# Mutations in a nanobody against a halobacterial phage repressor

The target is a phage repressor protein from Halobacteria.

Target sequence: MRPTPGWMTMTDLVILEFLNDYNLELAPKPLYRNLNRHGHDIGYSTVRGRLPELAEKGLLVKDSDGYYQLSDLGREYLTGDIDADELEDA

Starting nanobody, numbered sequentially along the chain: EVQLVESGGGLVQPGGSLTLSCAASGSTSGISVMAWYRQAPGKKRELVAGIGRSGLALYMDSVKGRFTISRDNAKNSVYLQMNSLRAEDTAVYYCAAFTFAEGVRLYWGQGTLVTVSS

A model of the two together, with the target as the first chain:
């Protein structure tokens, strides 16, 4: 299976896979509620905090209204066109 | 709806190995992330490893290098290869699946007991 970079969390993986599956701009609150209900020790502030980090790494883009979607780089990573080493070098 | 069935749990000596399996059935096309969680007596359920539809895998620090998560998308199955088992790995292990077909939903298996004891 494909490794993830050391900084990546389960929250990151769920966000990225969800945005890739639906190809949407999305707020984190519906995702937070499902994670929190099932015993994750992850709060809303944690989910909301990961979005800017993923954008800083180039995997998401944020619009002027604060909505996030996958970047071209993020989609390439999820499809296997690039690997974790290229993310850490960027 | 998604149903998850775990197998492979049991009693093993320290340093031993086990392979856990989980098969998903039902409305499986919406499954995106699959994971293994565990719960030891008196503790909260904790993530052990997760794997996305993309094949991206991550692990909690205490199992890195000892456990390997893998996934067969054609069989809608997830596996956990557990090596170099320790007493602290004793727990009920739960398979989990995140589906995105009707919003984000999380499904759980019934759990399989792993006991690491001499």
């Amino acid at each position: 299976m494909r490794p993830t970079p050391g900084w990546m969390t389960m929250t990151d993986l769920v966000i990225l896979e969800f945005l890739n599956d639906y190809n949407l701009e999305l707020a984190p609150k519906p995702l937070y509620r499902n994670l929190n209900r099932h015993g994750h020790d992850i709060g809303y502030s944690t989910v909301r905090g990961r979005l800017p980090e993923l954008a800083e790494k180039g995997l998401l883009v944020k619009d002027s209204d604060g909505y996030y979607q996958l970047s071209d780089l993020g989609r390439e990573y999820l499809t296997g066109d690039i690997d974790a080493d290229e993310l850490e070098d960027a | 709806e998604v149903q998850l069935v775990e197998s492979g749990g049991g009693l093993v000596q320290p340093g031993g190995s086990l392979t856990l399996s989980c098969a998903a059935s039902g409305s499986t096309s919406g499954i995106s992330v699959m994971a293994w969680y565990r719960q030891a007596p008196g503790k909260k359920r904790e993530l052990v490893a997760g794997i996305g539809r993309s094949g991206l895998a991550l692990y909690m620090d205490s199992v890195k290098g000892r456990f390997t998560i893998s996934r067969d998308n054609a069989k809608n199955s997830v596996y956990l290869q557990m090596n170099s088992l320790r007493a602290e790995d004793t727990a009920v292990y739960y398979c989990a699946a995140f589906t995105f077909a009707e919003g984000v939903r999380l499904y759980w298996g019934q759990g399989t007991l792993v006991t690491v004891s001499s």

All structures and binding outcomes here are predictions, with no experimental measurements behind them.

## Ala35Arg/Gly50Leu

Binder Ala35 in CDR1 and Gly50 in CDR2 both graze target Met10, and Gly50 also brushes target Leu13. With both mutated, predicted binding is far weaker. No reliable pose emerges, perhaps because one or both larger side chains lack room. The starting design remains the parent.

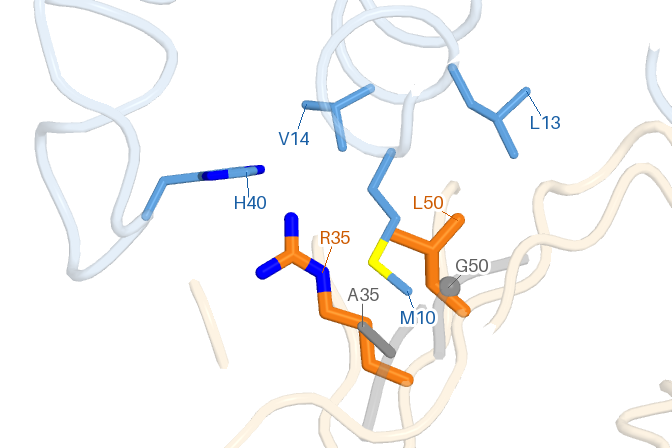
Ala35Arg/Gly50Leu, with old side chains in gray, new ones in orange, and target Met10, Leu13, Val14 and His40 in blue. Each close-up shows one of several predicted models, with close polar atoms joined by dashes; some don't hold up in repeat predictions, and the text doesn't count them.

## Phe98Tyr

Phe98 in CDR3 rests against target Met10 and Val14. Tyrosine strengthens predicted binding. It keeps both contacts and adds target His40, suggesting that the hydroxyl extends the ring toward a polar neighbor without sacrificing hydrophobic packing. This design becomes the parent.

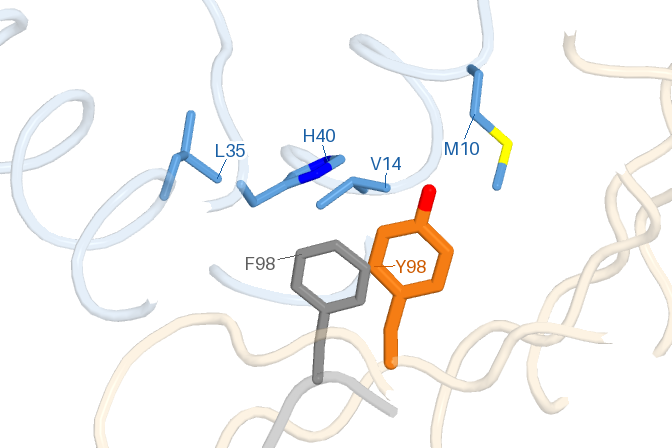
Phe98Tyr with target Met10, Val14, Leu35 and His40.

## Glu102Leu

Glu102 in CDR3 makes backbone hydrogen bonds with target Arg37 and His38. The leucine design is predicted to bind more weakly. Both bonds persist, so the cost may lie in removing a negative charge near the target's arginine.

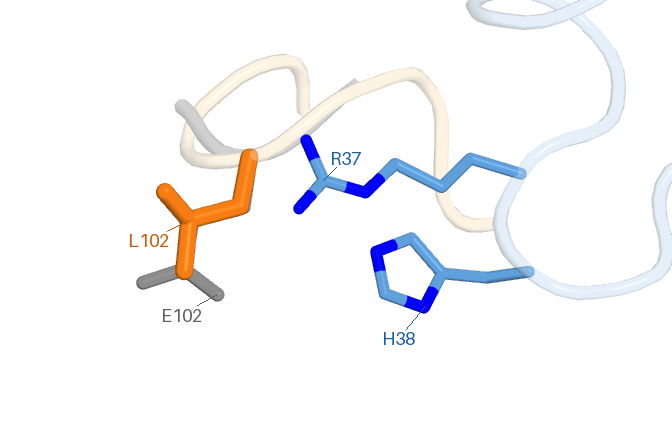
Glu102Leu beside target Arg37 and His38.

## Ala35Lys/Ala101Trp

Binder Ala35 just reaches target Met10, while Ala101 in CDR3 has a backbone hydrogen bond to target Tyr22. Together the mutations weaken predicted binding. Lysine presses against Met10 and tryptophan retains the Tyr22 bond. A long, charged residue may be hard to accommodate at position 35, but either mutation could be responsible.

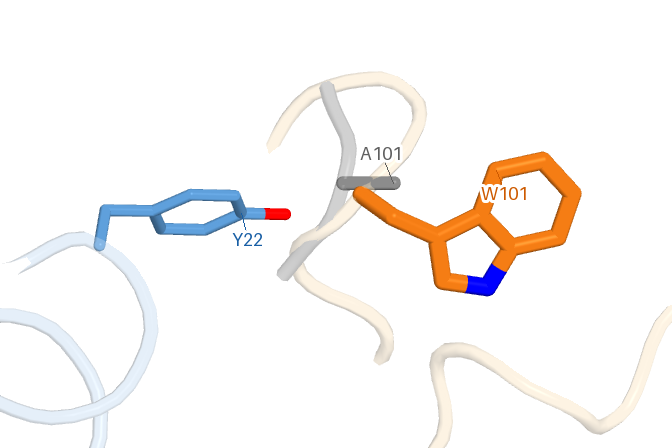
Ala101Trp beside target Tyr22.

## Phe100Ser/Arg105Gln

In CDR3, Phe100 covers target Val14, Glu17, Phe18, Asp21 and Tyr22, and Arg105 lies against target His38. Predicted binding weakens. Serine hydrogen-bonds to Asp21 but loses Val14 and Glu17, while glutamine still meets His38. The missing ring, the missing charge or both could account for the loss.

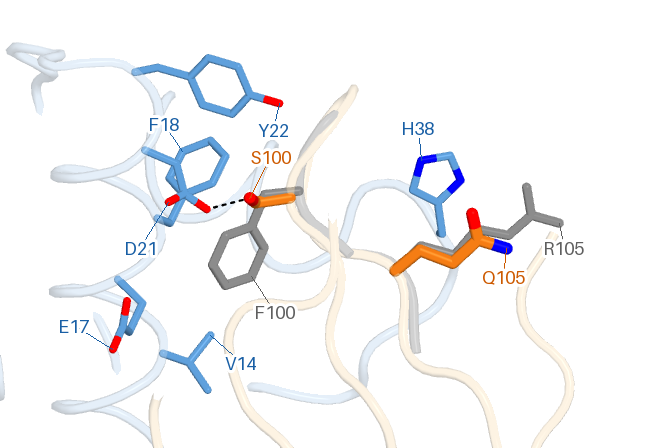
Phe100Ser/Arg105Gln with target Val14, Glu17, Phe18, Asp21, Tyr22 and His38.

## Gly55Ala

Gly55 in CDR2 pairs its backbone with that of target Arg2. Alanine leaves predicted binding about the same. The pairing survives, and a new contact with target Met1 brings no evident benefit, so the parent keeps glycine.

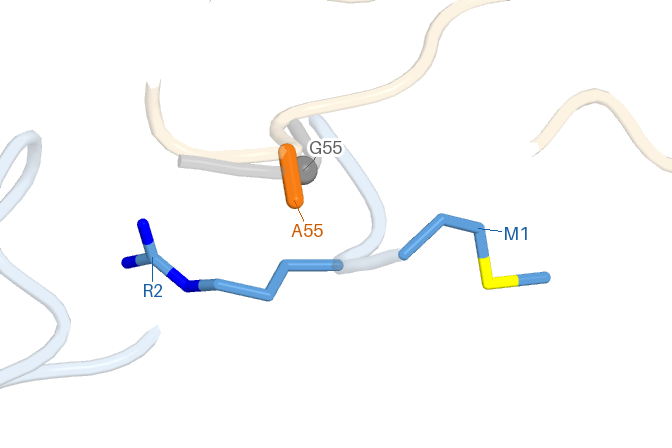
Gly55Ala beside target Met1 and Arg2.

## Gly55Asp/Tyr59Phe

Binder Gly55 offers only its backbone bond to target Arg2, and Tyr59, also in CDR2, has no consistent partner. This pair gives stronger predicted binding. Aspartate keeps the bond, touches target Met1 and Arg2, and hydrogen-bonds to the Met1 backbone; phenylalanine also meets Met1. A closer hold on the target's N-terminus may explain the gain, though neither mutation can be credited alone. Both join Phe98Tyr in the parent.

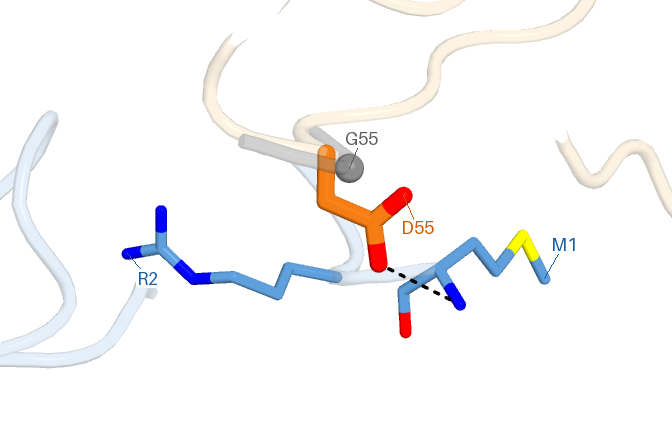
Gly55Asp beside target Met1 and Arg2.

## Ala57Thr

Ala57 in CDR2 touches target Met1 and pairs with the backbone of target Arg2 and Thr4. Predicted binding is essentially unchanged by threonine. The same contacts remain, as expected of a position that works mainly through its backbone.

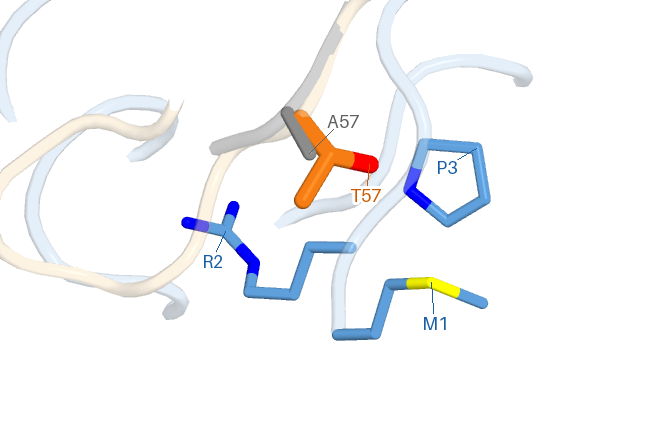
Ala57Thr with target Met1, Arg2 and Pro3.

## Val33Asp/Leu56Pro

Val33 in CDR1 contacts target Glu17, and Leu56 in CDR2 nestles among target Arg2, Thr4, Leu13 and Tyr77. Predicted binding becomes much weaker, and the design has no dependable pose. Aspartate could repel Glu17, while proline could disrupt both the packing and the neighboring backbone pairing.

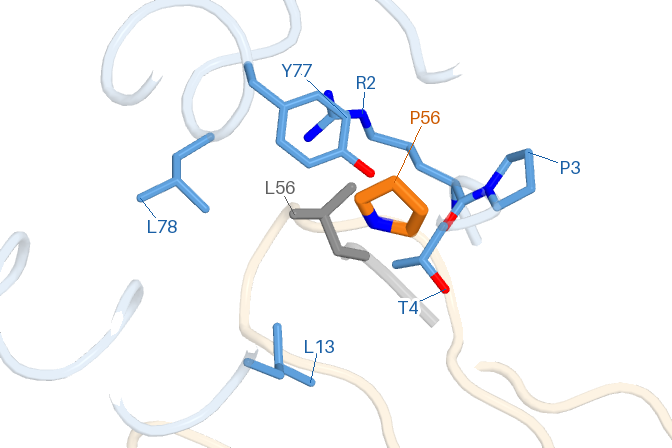
Leu56Pro laid onto the parent's pose, with target Arg2, Thr4, Leu13 and Tyr77.

## Phe59Tyr/Leu106Met

Binder Phe59 leans on target Met1, while Leu106 in CDR3 meets target His40 through packing and a backbone hydrogen bond. The design is level with the parent in predicted binding. Tyrosine only skims Met1, and methionine touches His40 without the bond. Neither lost interaction appears essential, and the parent stays.

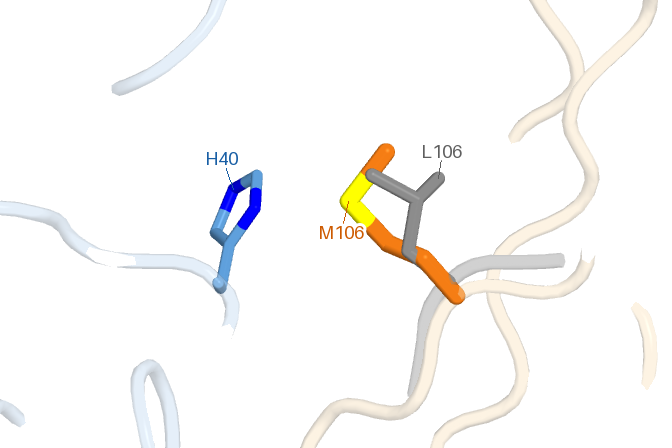
Leu106Met beside target His40.

## Ser54Thr

Ser54 in CDR2 hydrogen-bonds with target Arg2 and Glu17 and touches target Leu78. Threonine makes little difference to predicted binding. It gives up Glu17 but adds bonds to Arg2 and the Leu78 backbone, plus contact with target Thr79, apparently an even exchange.

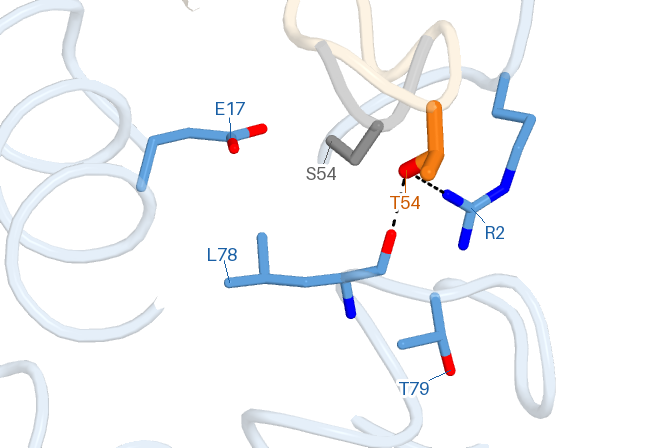
Ser54Thr with target Arg2, Glu17, Leu78 and Thr79.

## Ala57Trp

Binder Ala57 sits against target Met1, its backbone bonded to target Arg2 and Thr4. With tryptophan, predicted binding is weaker. The bonds remain and packing extends to target Arg2 and Pro3, but binder Asp55 and Leu56 lose contacts. The bulky ring probably unsettles its neighbors.

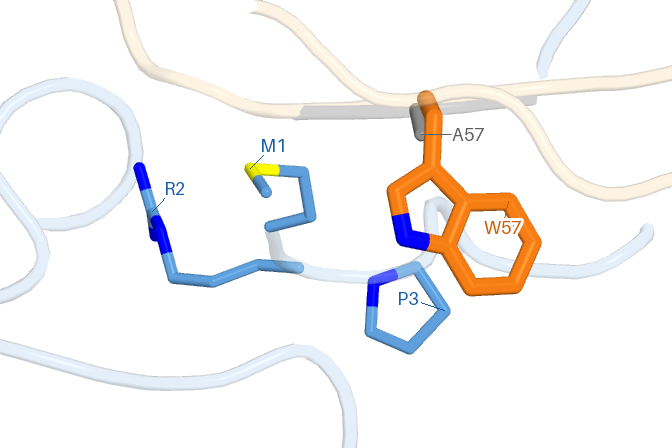
Ala57Trp with target Met1, Arg2 and Pro3.

## Ala57Glu

The same binder alanine, paired with the target's N-terminal segment, now becomes glutamate. Predicted binding holds steady. The backbone bonds and contact with target Met1 are preserved, and no salt bridge to target Arg2 appears. The parent retains alanine.

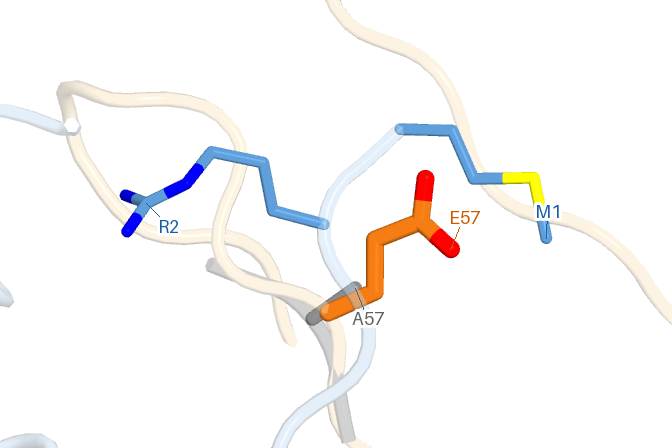
Ala57Glu beside target Met1 and Arg2.

## Leu58Asn/Val104Leu

Leu58 in CDR2 touches target Met10 and Leu13. Val104 in CDR3 fits among target Val14, Phe18, Leu35 and His40, with backbone bonds to target Asn34 and His40. Changing both weakens predicted binding.

Asparagine gains hydrogen bonds to target Thr4 and the backbone of target Met8 and Met10. Leu104, however, touches only Asn34 and Leu35 and loses both backbone bonds, suggesting that it is too long for the space valine fills.

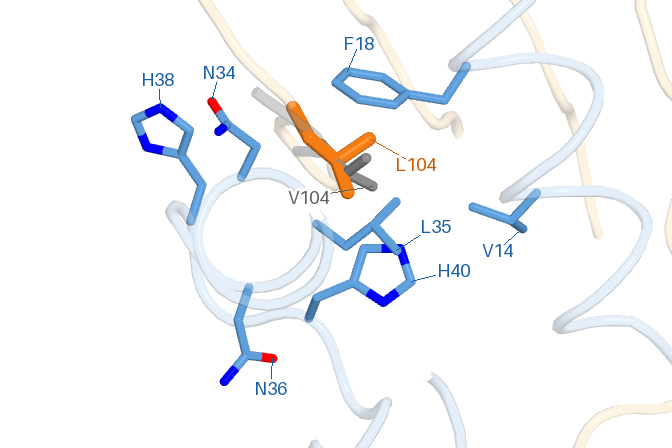
Val104Leu with target Val14, Phe18, Asn34, Leu35 and His40.

## Gly52Ala/Leu58Asn

Gly52 in CDR2 lies at the edge of contact with target Leu13 and Glu17, and binder Leu58 rests on target Met10 and Leu13. Stronger binding is predicted for this combination. Alanine settles against Glu17. Asparagine touches target Thr9 and Met10 and again bonds to target Thr4 and the Met8 and Met10 backbone.

Its amide plausibly satisfies polar groups that leucine cannot, although alanine's share of the gain is unresolved. The result also points to Val104Leu as the likely liability in the preceding design. Gly52Ala and Leu58Asn enter the parent.

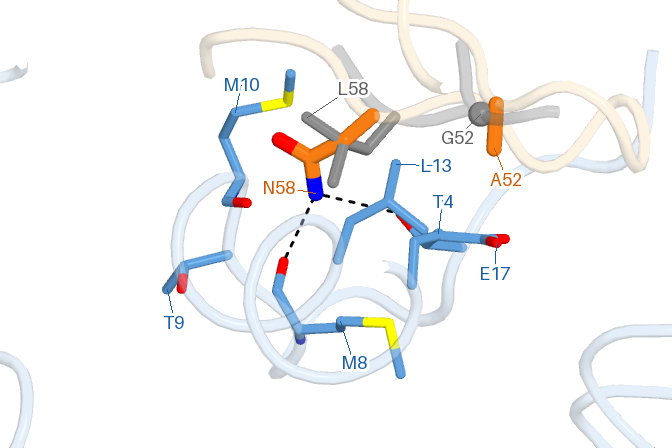
Gly52Ala/Leu58Asn with target Thr4, Met8, Thr9, Met10, Leu13 and Glu17.

## Asp55Gly

Binder Asp55 touches target Met1 and Arg2 and pairs with the Arg2 backbone. Returning to glycine scarcely alters predicted binding. Only the backbone bond remains, so the side chain seems dispensable in this setting. Aspartate stays in the parent.

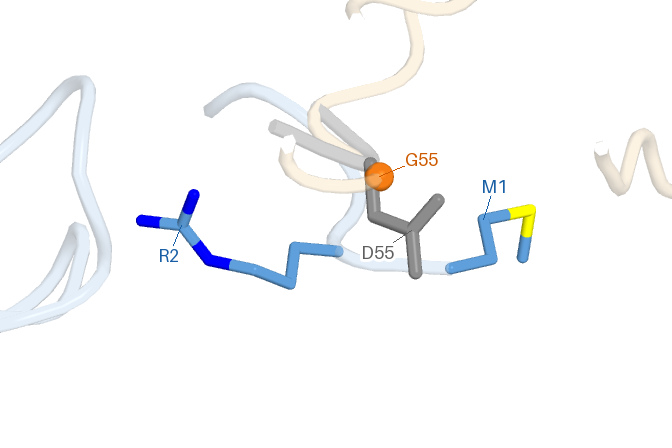
Asp55Gly beside target Met1 and Arg2.

## Phe100Tyr/Gly103Asp

Binder Phe100 spans the target helix from Val14 to Tyr22, while Gly103 in CDR3 lightly brushes target Phe18, Asn34, Arg37 and His38. Predicted binding weakens sharply. Aspartate hydrogen-bonds to His38, but tyrosine keeps only target Phe18 and Tyr22, losing Val14, Glu17 and Asp21. Added bulk at either position may push the loop out of place.

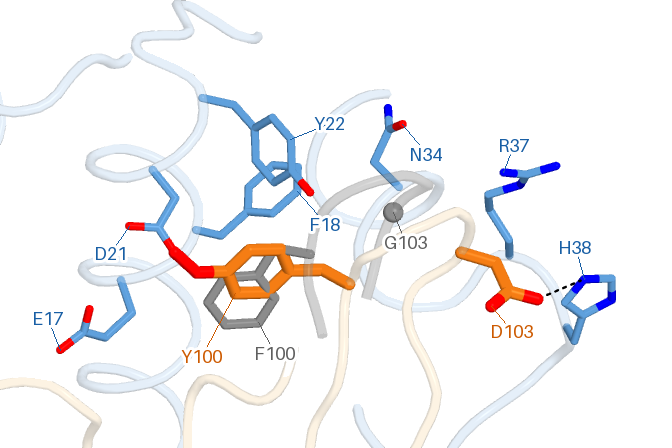
Phe100Tyr/Gly103Asp with target Glu17, Phe18, Asp21, Tyr22 and His38.

## Arg105Asn

Binder Arg105 lies along target His38. Asparagine yields far weaker predicted binding. It still touches His38, while binder Glu102 loses its backbone bond to target Arg37. So small a change in contacts does not explain the size of the effect.

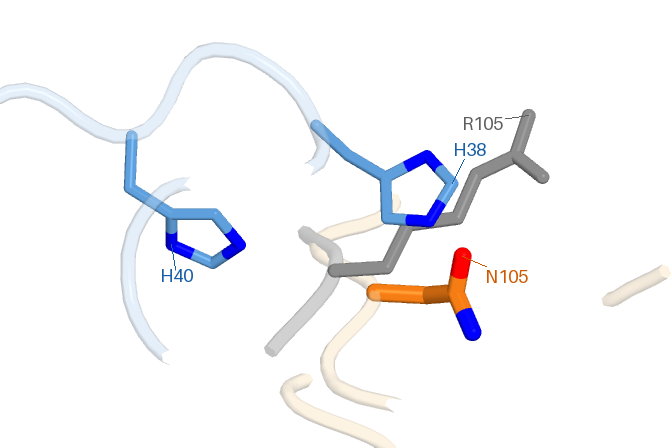
Arg105Asn beside target His38 and His40.

## Arg105Ser

Serine replaces the same binder arginine beside target His38. Here too, predicted binding is much weaker. The His38 contact persists, but binder Glu102 again loses its bond to target Arg37, and binder Phe100 leaves target Val14. Arginine's length or charge may help position CDR3, which would also fit the weaker prediction for the design containing Arg105Gln.

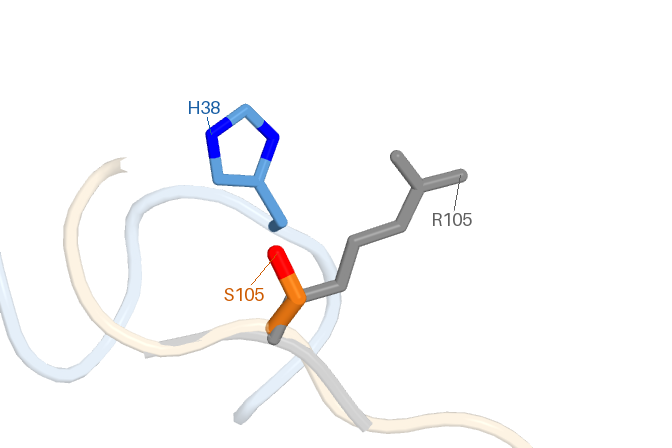
Arg105Ser beside target His38.

## Gly52Ala/Gly55Asp/Leu58Asn/Tyr59Phe/Phe98Tyr

The best design of the series carries these five mutations. Its predicted binding is far stronger than that of the starting nanobody, and its interface is modelled with confidence.

Final sequence: EVQLVESGGGLVQPGGSLTLSCAASGSTSGISVMAWYRQAPGKKRELVAGIARSDLANFMDSVKGRFTISRDNAKNSVYLQMNSLRAEDTAVYYCAAYTFAEGVRLYWGQGTLVTVSS

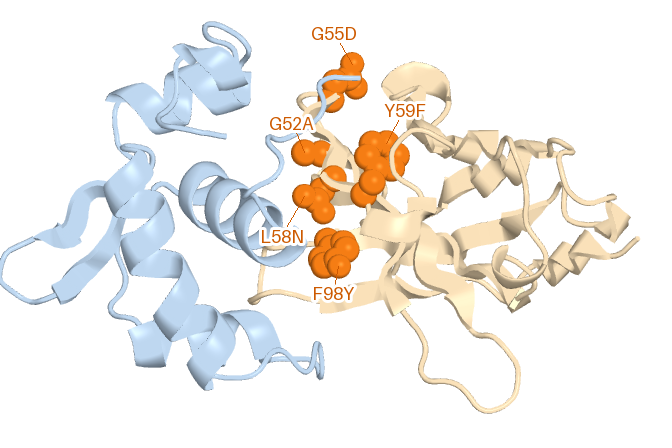
The final complex, with the target in pale blue, the binder in pale orange, and side chains that differ from the start as orange spheres.

## What the predictions favor

The predictions favor a CDR2 whose backbone, at positions 55 and 57, pairs with target Arg2 and Thr4. Side chains there are fairly free: glycine, alanine or aspartate serves at 55, and alanine, threonine or glutamate at 57. Around them, the preferred design has a hydrophobic Leu56 against target Leu13 and Tyr77, a small hydroxyl-bearing residue at 54, and a compact Ala52 together with a hydrogen-bonding Asn58. Binder Arg53, never varied, forms a salt bridge with target Asp21.

In CDR3, they favor aromatic rings along the target helix, with Tyr98 over Met10 and Val14 and Phe100 reaching from Val14 to Tyr22. They also favor an acidic Glu102 near target Arg37, a short, branched Val104 between target Phe18 and Leu35, and especially the long, basic Arg105 beside target His38.

The clearest changes to avoid are short, neutral residues at binder position 105, leucine at 102 and tryptophan at 57. Others are suspect only as members of pairs: long basic residues at 35, leucine at 50 or 104, aspartate at 33 or 103, proline at 56, serine or tyrosine at 100, and tryptophan at 101. On this target, extra contact does little for predicted binding when it displaces packing or hydrogen bonds already in place.